# Reshaping a minibinder against a Deferribacter DUF3783 protein

A phenylalanine on a β-strand marks this site on the DUF3783 domain-containing protein from Deferribacter, offering a partner both an aromatic ring to lean on and a backbone to hydrogen-bond with. The partner here was a 94-residue minibinder.

Target sequence: MRTTKILVCGMGEIEFGALCKMCEKEKFDEPVIVFEGHKDLLVKDLLKFQPDVENKKATKERMILFNDMPQQEIIRFIETYKKYGFPKPLFCVVTEHNVEWSIEYLLSHLVKEREEVERYHRMRQKR

Starting binder: QDILLSSSDYILYQKGGELEFIFSPDADDQTMYYVLDKALQNPGVTLEELGKIYLNITEANPGNEKLKKELFEILKEKYSEKEIEDAIKEVKAQ

The two are predicted to dock like this:
Amino acid sequence: MRTTKILVCGMGEIEFGALCKMCEKEKFDEPVIVFEGHKDLLVKDLLKFQPDVENKKATKERMILFNDMPQQEIIRFIETYKKYGFPKPLFCVVTEHNVEWSIEYLLSHLVKEREEVERYHRMRQKR
Amino acid sequence: QDILLSSSDYILYQKGGELEFIFSPDADDQTMYYVLDKALQNPGVTLEELGKIYLNITEANPGNEKLKKELFEILKEKYSEKEIEDAIKEVKAQ
Repeated sequence: MRTTKILVCGMGEIEFGALCKMCEKEKFDEPVIVFEGHKDLLVKDLLKFQPDVENKKATKERMILFNDMPQQEIIRFIETYKKYGFPKPLFCVVTEHNVEWSIEYLLSHLVKEREEVERYHRMRQKR
Repeated sequence: QDILLSSSDYILYQKGGELEFIFSPDADDQTMYYVLDKALQNPGVTLEELGKIYLNITEANPGNEKLKKELFEILKEKYSEKEIEDAIKEVKAQ
């Protein structure tokens, strides 16, 4: 059984279709979309199976989550993604710890980190 | 201690007990300062791991002497110049 290598949040149907075409052309694994209706499910479960859900709206935050990919391929993906002109996402990798988290908790964690980065930059500028 | 820091410009995480990091090619200097400083604040991160972060950043940006100097100053918040220089030399020897 093959597990998902690229989970995607925060994209609508047309944009996700364009991402899938990029992945096919540039020889990345096919990405799998995560909907708002999935956000209380665990990363580990979503990597294996995507249950059908009623709420197929995009999540508020855009994320690309890499699983079991060599660092060189992650860098290549990030460079290619930006070259194709997609909006900036939160990039993340699956770890032995966050694999046990819900998508919602993971997204909240990444948003919190983004806010901390912004706070750090403001504090460093005032020095 | 699971470090998971992420944005459009970087990913910092722990895998198999080792600290791993990825920077986007367009990550700015402030992002690099943040990542090293955050790693420095983690009590489980060794000077060897910090030296690896330092070298990966500085070797990817060889003409940026301000970046190199500022990253070194961040490490000096916790370590002496000699300790930092020795760790960098040891990592390079690997």

All structures and outcomes below were computed from models of the interface, and none was measured. Each set of replacements was made on the working design, meaning the best one so far.

## Design 1: D2T + E70Y

Binder D2, in the N-terminal loop, lay against target H97, while E70 in helix 3 formed a salt bridge with target R124. Against the starting binder, D2T + E70Y was predicted to lose on binding. The complex could not be modelled reliably, so neither replacement could be singled out.

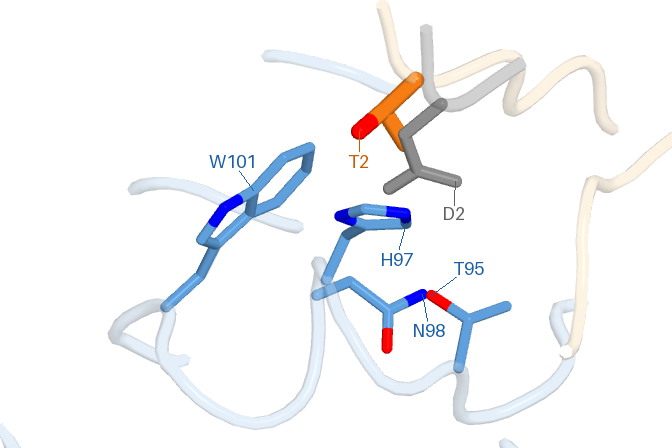
D2T near target T95, H97, N98 and W101, with the old side chain gray, the new one orange and target residues blue. Each close-up shows one of several predicted models, with close polar atoms joined by dashes; only those that persist from model to model count as bonds in the text.

## Design 2: Y13F

Binder Y13, on strand 2, rested on target V93 and T95. The Y13F variant was no different in predicted binding, and tyrosine stayed. Phenylalanine kept both contacts, suggesting that the hydroxyl added little.

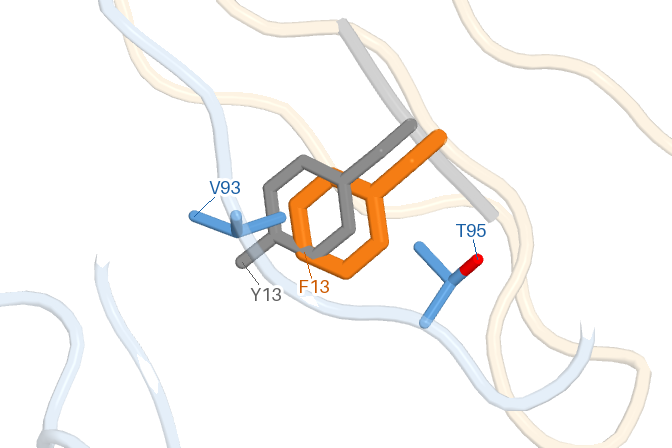
Y13F beside target V93 and T95.

## Design 3: S6A

Binder S6, on strand 1, hydrogen-bonded to the backbone of the target's strand phenylalanine, F91. If tested, S6A would be expected to come out ahead, and it entered the working design. Alanine gave up that bond and settled against target C92 and L110. This largely nonpolar spot probably suited a methyl group better than a hydroxyl, which is costly to strip of water.

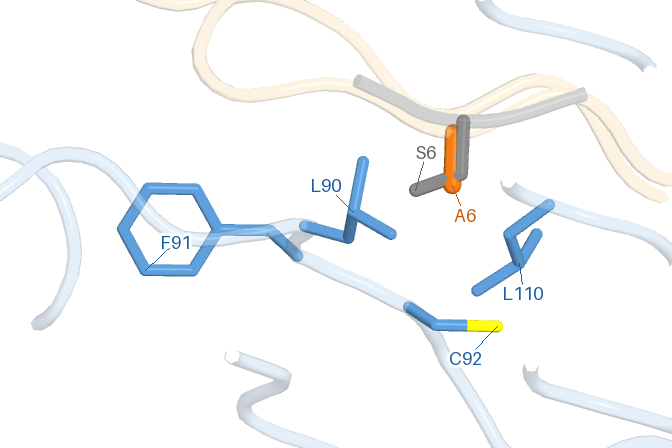
S6A among target L90, F91, C92 and L110.

## Design 4: G17H + K38H

Binder G17, in a loop, grazed target E96, and K38 in helix 1 paired with target E116. The prediction was that G17H + K38H would make the binder far less potent, and the pair was dropped.

H17 found no lasting partner, and H38 only brushed target E113. Target Q71 lost hydrogen bonds with binder Y13 and E20 but gained one with the backbone of binder F21. Histidine, shorter than lysine and mostly neutral, probably could not sustain the salt bridge, though losing a flexible glycine may also have mattered.

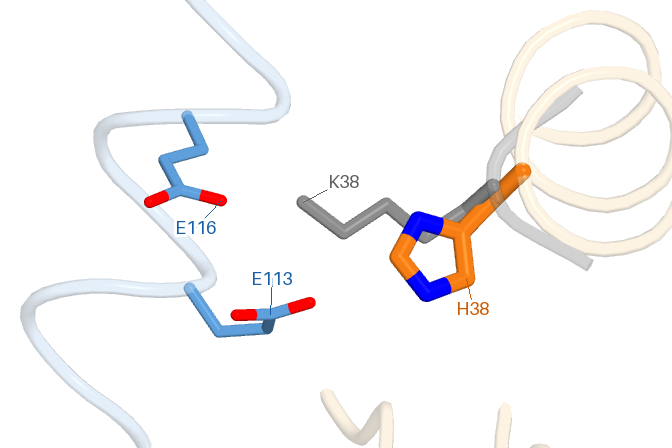
K38H with target E113 and E116.

## Design 5: S8R + D37N

Binder S8, in the loop after strand 1, touched target K88 and made a backbone hydrogen bond to target K82. D37 in helix 1 lay on target Y120. Weaker binding was computed for S8R + D37N, and neither was kept.

R8 and N37 still met those packing partners, but the backbone bond disappeared, as did binder D9's salt bridge to target K82 and contacts with target T95 and E96. An arginine may have been unwelcome so near the target's lysines.

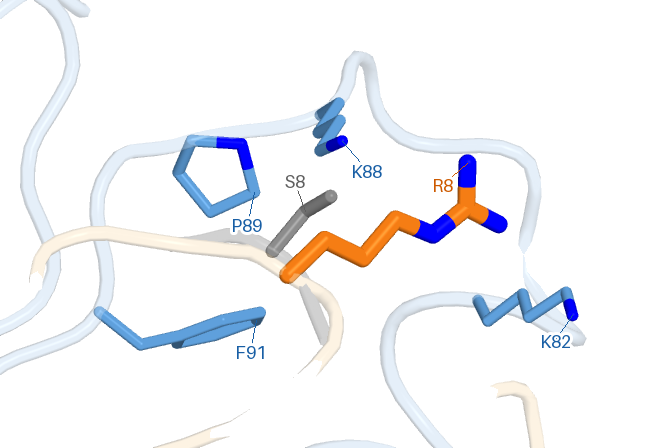
S8R with target K82, K88, P89 and F91.

## Design 6: D2H + Y10I

Binder D2 both touched and hydrogen-bonded to target H97, while Y10 on strand 2 skimmed target F91 and V117. Against the working design, D2H + Y10I lost heavily on predicted binding and was discarded.

H2 stayed against target H97 without the hydrogen bond, and I10 made no consistent contact. The backbone pairing of binder S7 with target F91 vanished, along with binder Y13's bond to target Q71. Either replacement might have unsettled the strands.

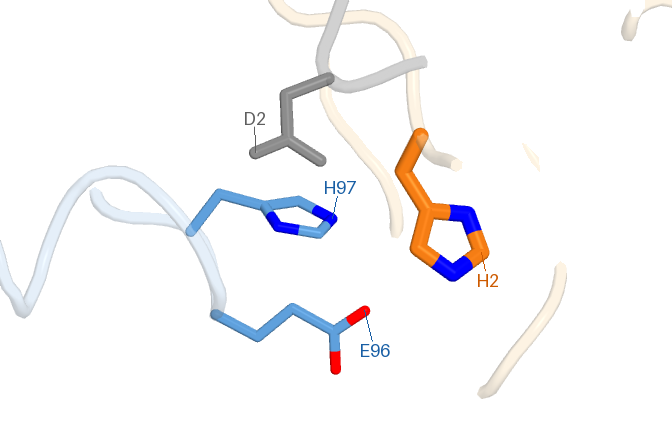
D2H beside target E96 and H97.

## Design 7: Q30R + K38S

Both positions lay in binder helix 1, Q30 against target H121 and K38 bridging to target E116. The Q30R + K38S variant was predicted to be a much weaker binder and was set aside. No trustworthy bound arrangement emerged, so the cause remained uncertain, although serine could not have supplied the lysine's charge.

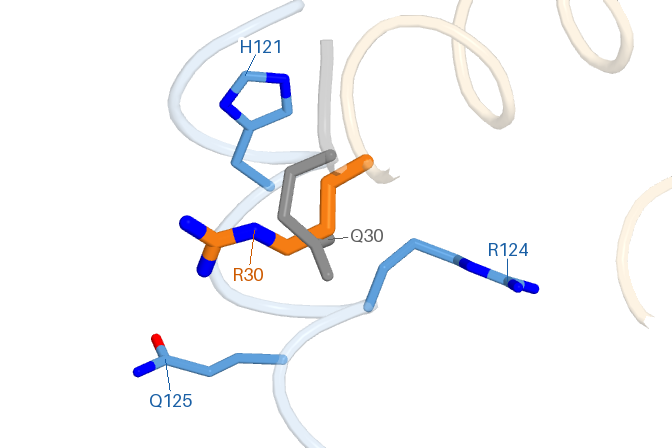
Q30R near target H121, R124 and Q125.

## Design 8: L4M + D37R

Binder L4, in the N-terminal loop, nestled among target C92, N98, W101, H109 and L110, and D37 lay on target Y120. In a test, L4M + D37R would be expected to finish level with the working design, which stayed unchanged.

M4 retained only target C92 and H109, including a backbone hydrogen bond to the latter. R37 hydrogen-bonded to target Y120 but brought a positive charge close to target R124. That arginine lost its contacts with binder Y33 and E70, and binder Q30 left target H121. Gains may have offset losses, but the contacts did not readily explain a tie.

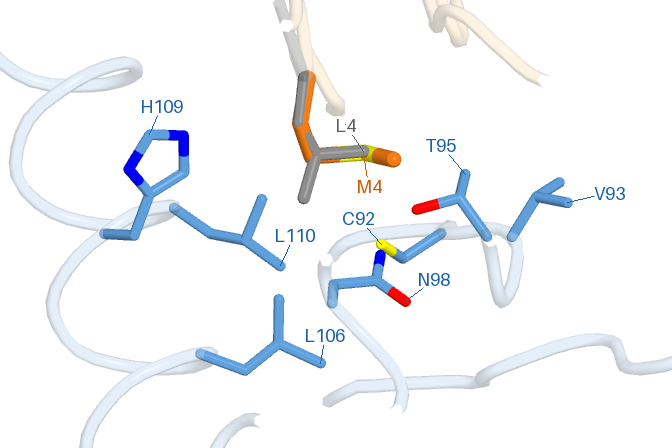
L4M among target C92, N98, H109 and L110.

## Design 9: A6S + K52R

Binder A6 sat against target C92 and L110, whereas K52 in helix 2 had no regular contact with the target. The computation gave weaker binding for A6S + K52R, so neither was adopted.

Serine again traded the nonpolar contacts for a bond to the target F91 backbone, and binder G16 lost its bond to target E96. Since R52 also stayed clear of the target, the serine was the likelier cause, in agreement with design 3.

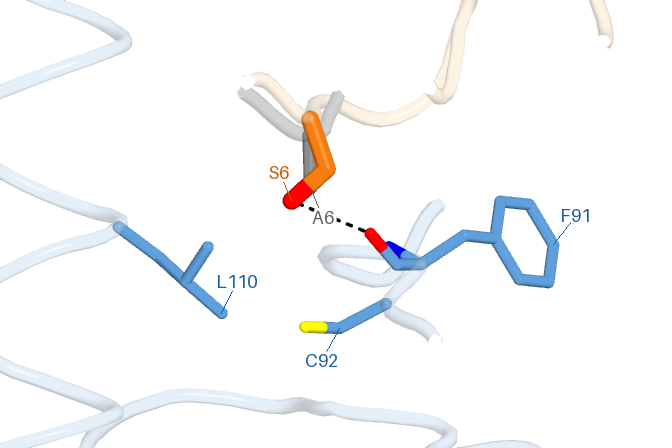
A6S with target F91, C92 and L110.

## Design 10: S7G + I22V

Binder S7, on strand 1, paired backbone to backbone with target F91, and I22 on strand 3 leaned on target Q71, I74 and I75. Against the working design, S7G + I22V won on predicted binding, and both were carried forward.

G7 and V22 preserved those contacts, and the changes came elsewhere. Binder A6 and S8 gained hydrogen bonds to target E113 and P89 respectively, and binder D9 bridged to target K88, while binder L4 lost part of its hold. Smaller side chains may have let the sheet reseat, though their separate contributions were unknown.

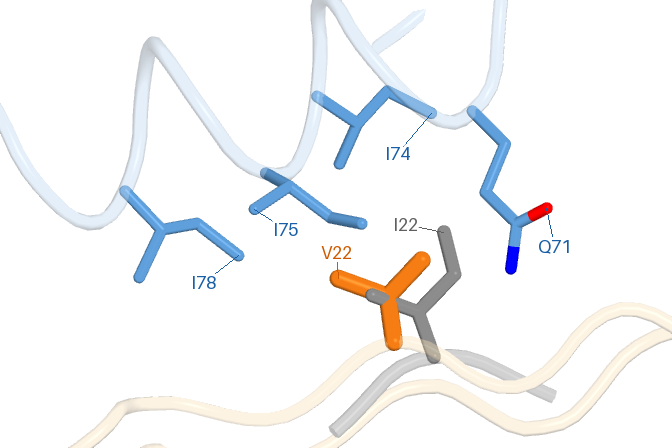
I22V facing target Q71, I74, I75 and I78.

## Design 11: A6Q + D37S

Binder A6 now touched target C92 and bonded through its backbone to target E113, while D37 lay hydrogen-bonded against target Y120. If tested, A6Q + D37S would be expected to fall far behind, and it went no further. The model could not place the binder with confidence. Glutamine was plausibly too large and polar for a spot that favored alanine, but shortening D37 could also have contributed.

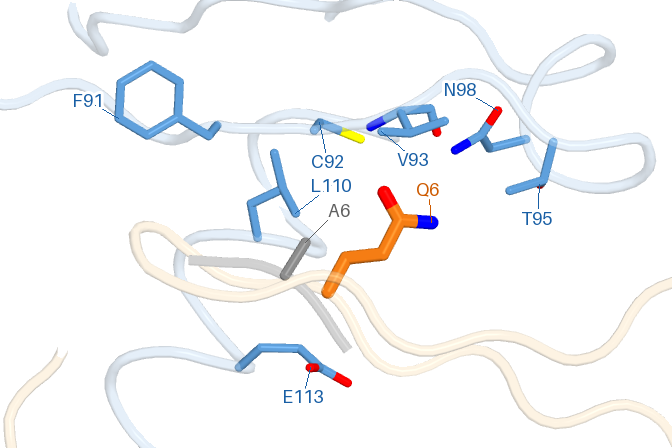
A6Q among target F91, C92, L110 and E113.

## Design 12: S8E + E20K

Binder S8 hydrogen-bonded to the backbone of target P89, and E20 on strand 3 touched target Q71. As modelled, S8E + E20K made the binder more potent, and both joined the working design.

E8 lay against target K88 and R114, forming a salt bridge with the arginine. K20 remained on target Q71, while binder V22 slipped off target I74. An acid probably complemented this basic patch, consistent with the setback involving S8R, although neither replacement at position 8 was tried alone.

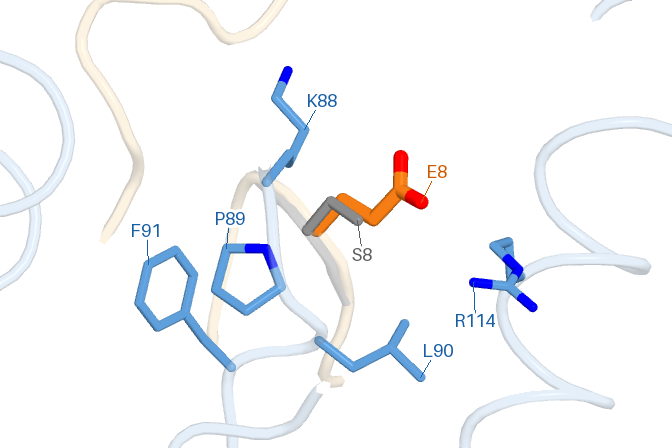
S8E with target K88, P89, F91 and R114.

## Design 13: Y33W

Binder Y33, in helix 1, rested against target Y120 and R124. Binding was computed to weaken with Y33W, so tyrosine remained. Tryptophan held only the arginine, and binder V22 lost touch with target Q71. The larger ring probably fitted less well between the two helices.

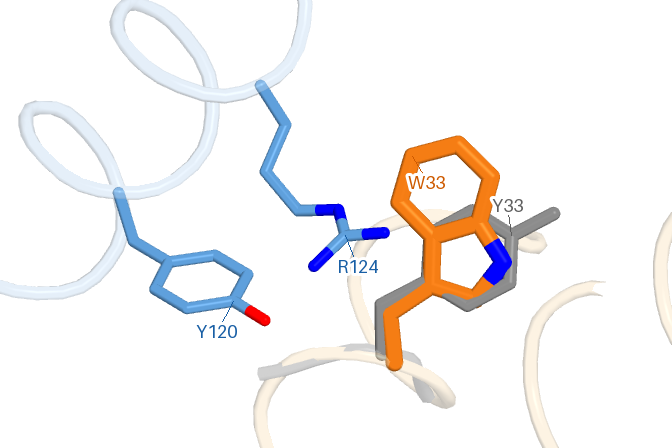
Y33W beside target Y120 and R124.

## Design 14: Y10H + P25K

Binder Y10 by now hydrogen-bonded to target E113 and touched target V117, while P25, in the loop after strand 3, met target E79. The models suggested that Y10H + P25K would strengthen binding, and both were retained.

H10 made only glancing contacts with target F91, E113 and V117. K25 stayed against target E79 and added a backbone hydrogen bond to it, perhaps because lysine has the amide hydrogen that proline lacks. Binder V22 regained target I74 and the binder Y33 backbone bonded to target Y120, while binder E8 and D26 lost some packing. The credit could not be divided between the replacements.

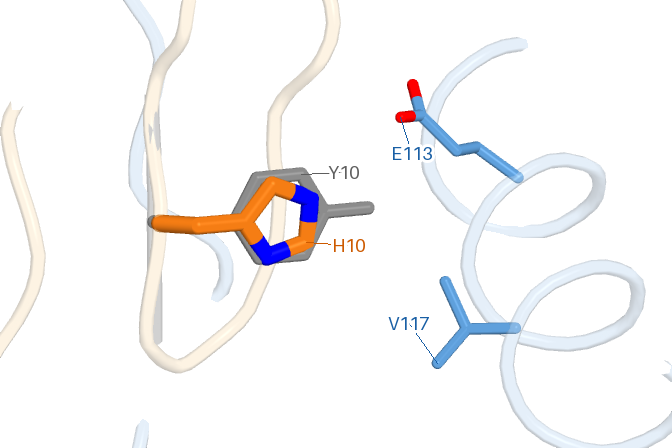
Y10H near target E113 and V117.

## Design 15: Q30N + E48I

Binder Q30 touched target H121 and bonded to it through the backbone, while E48 in helix 2 had no settled target partner. Computed binding was essentially unaltered by Q30N + E48I, and neither was taken up. N30 still touched and hydrogen-bonded to the histidine, and I48 remained uninvolved. The shorter amide apparently sufficed, even though binder Y33 lost its backbone bond to target Y120.

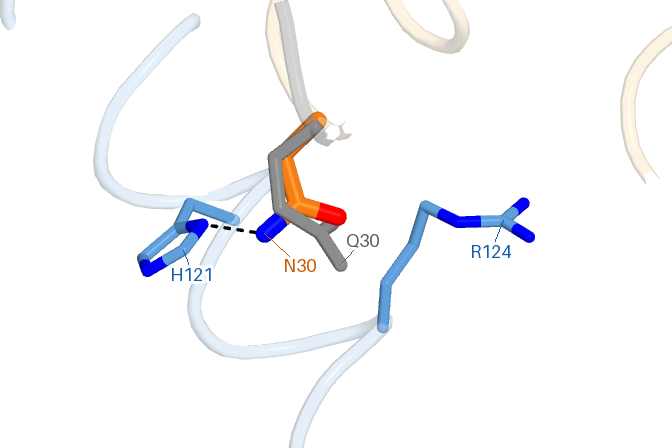
Q30N with target H121 and R124.

## Design 16: G16N

Binder G16, in a loop, no longer made any persistent contact with the target. Against the working design, G16N roughly tied on predicted binding, and glycine stayed. Asparagine found no partner either, which probably explained the indifference.

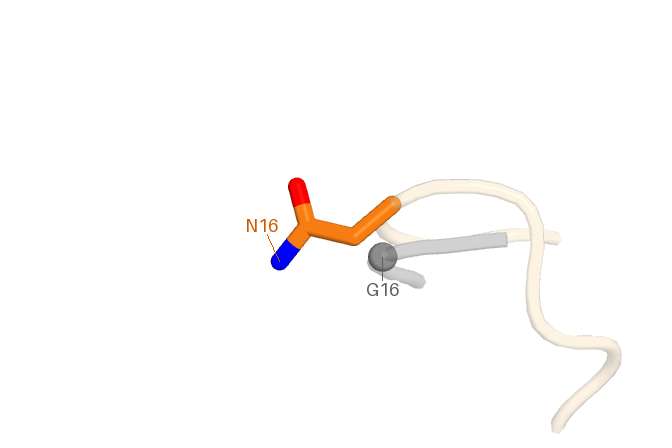
G16N, with no target residue close enough to be drawn.

## What the target wants from a binder

The best overall was design 14, carrying S6A + S7G + S8E + Y10H + E20K + I22V + P25K. It was predicted to bind far better than the start, with a confidently modelled interface.

Final binder: QDILLAGEDHILYQKGGELKFVFSKDADDQTMYYVLDKALQNPGVTLEELGKIYLNITEANPGNEKLKKELFEILKEKYSEKEIEDAIKEVKAQ

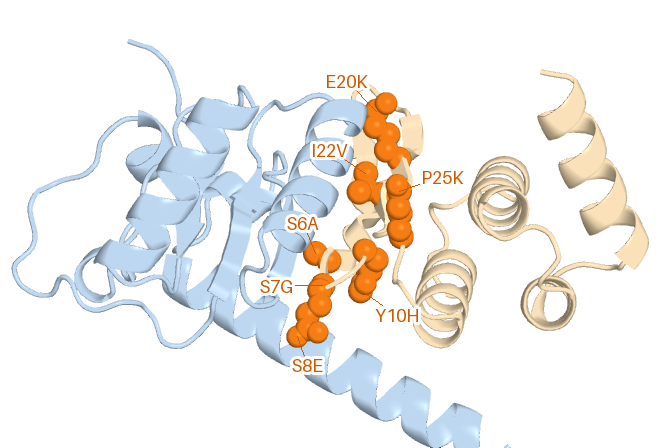
The final complex, with the target pale blue, the binder pale orange and side chains that differ from the start as orange spheres.

The predictions favored a binder strand lying close along the target's, with G7 pairing with target F91 and I11 covering target F66, F91, C92 and V93. A small nonpolar residue at binder position 6 was the best-supported preference, since alanine improved on serine with nothing else changed.

Around that core, they favored complementary charges: binder E8, D9 and D26 against the target's K82, K88 and R114, binder K38 against target E116, and binder E70 against target R124. Binder V22 supplied a compact hydrophobic group for target I74 and I75, and K25 a backbone bond to target E79. Binder Y33 and Y34 laid aromatic rings on the helix bearing target Y120, while either tyrosine or phenylalanine served at binder position 13.

The models argued against a polar residue at binder position 6 and tryptophan at 33. More tentatively, because these replacements came in pairs, they also disfavored a positive charge at 8, isoleucine at 10, and giving up binder D2 or K38.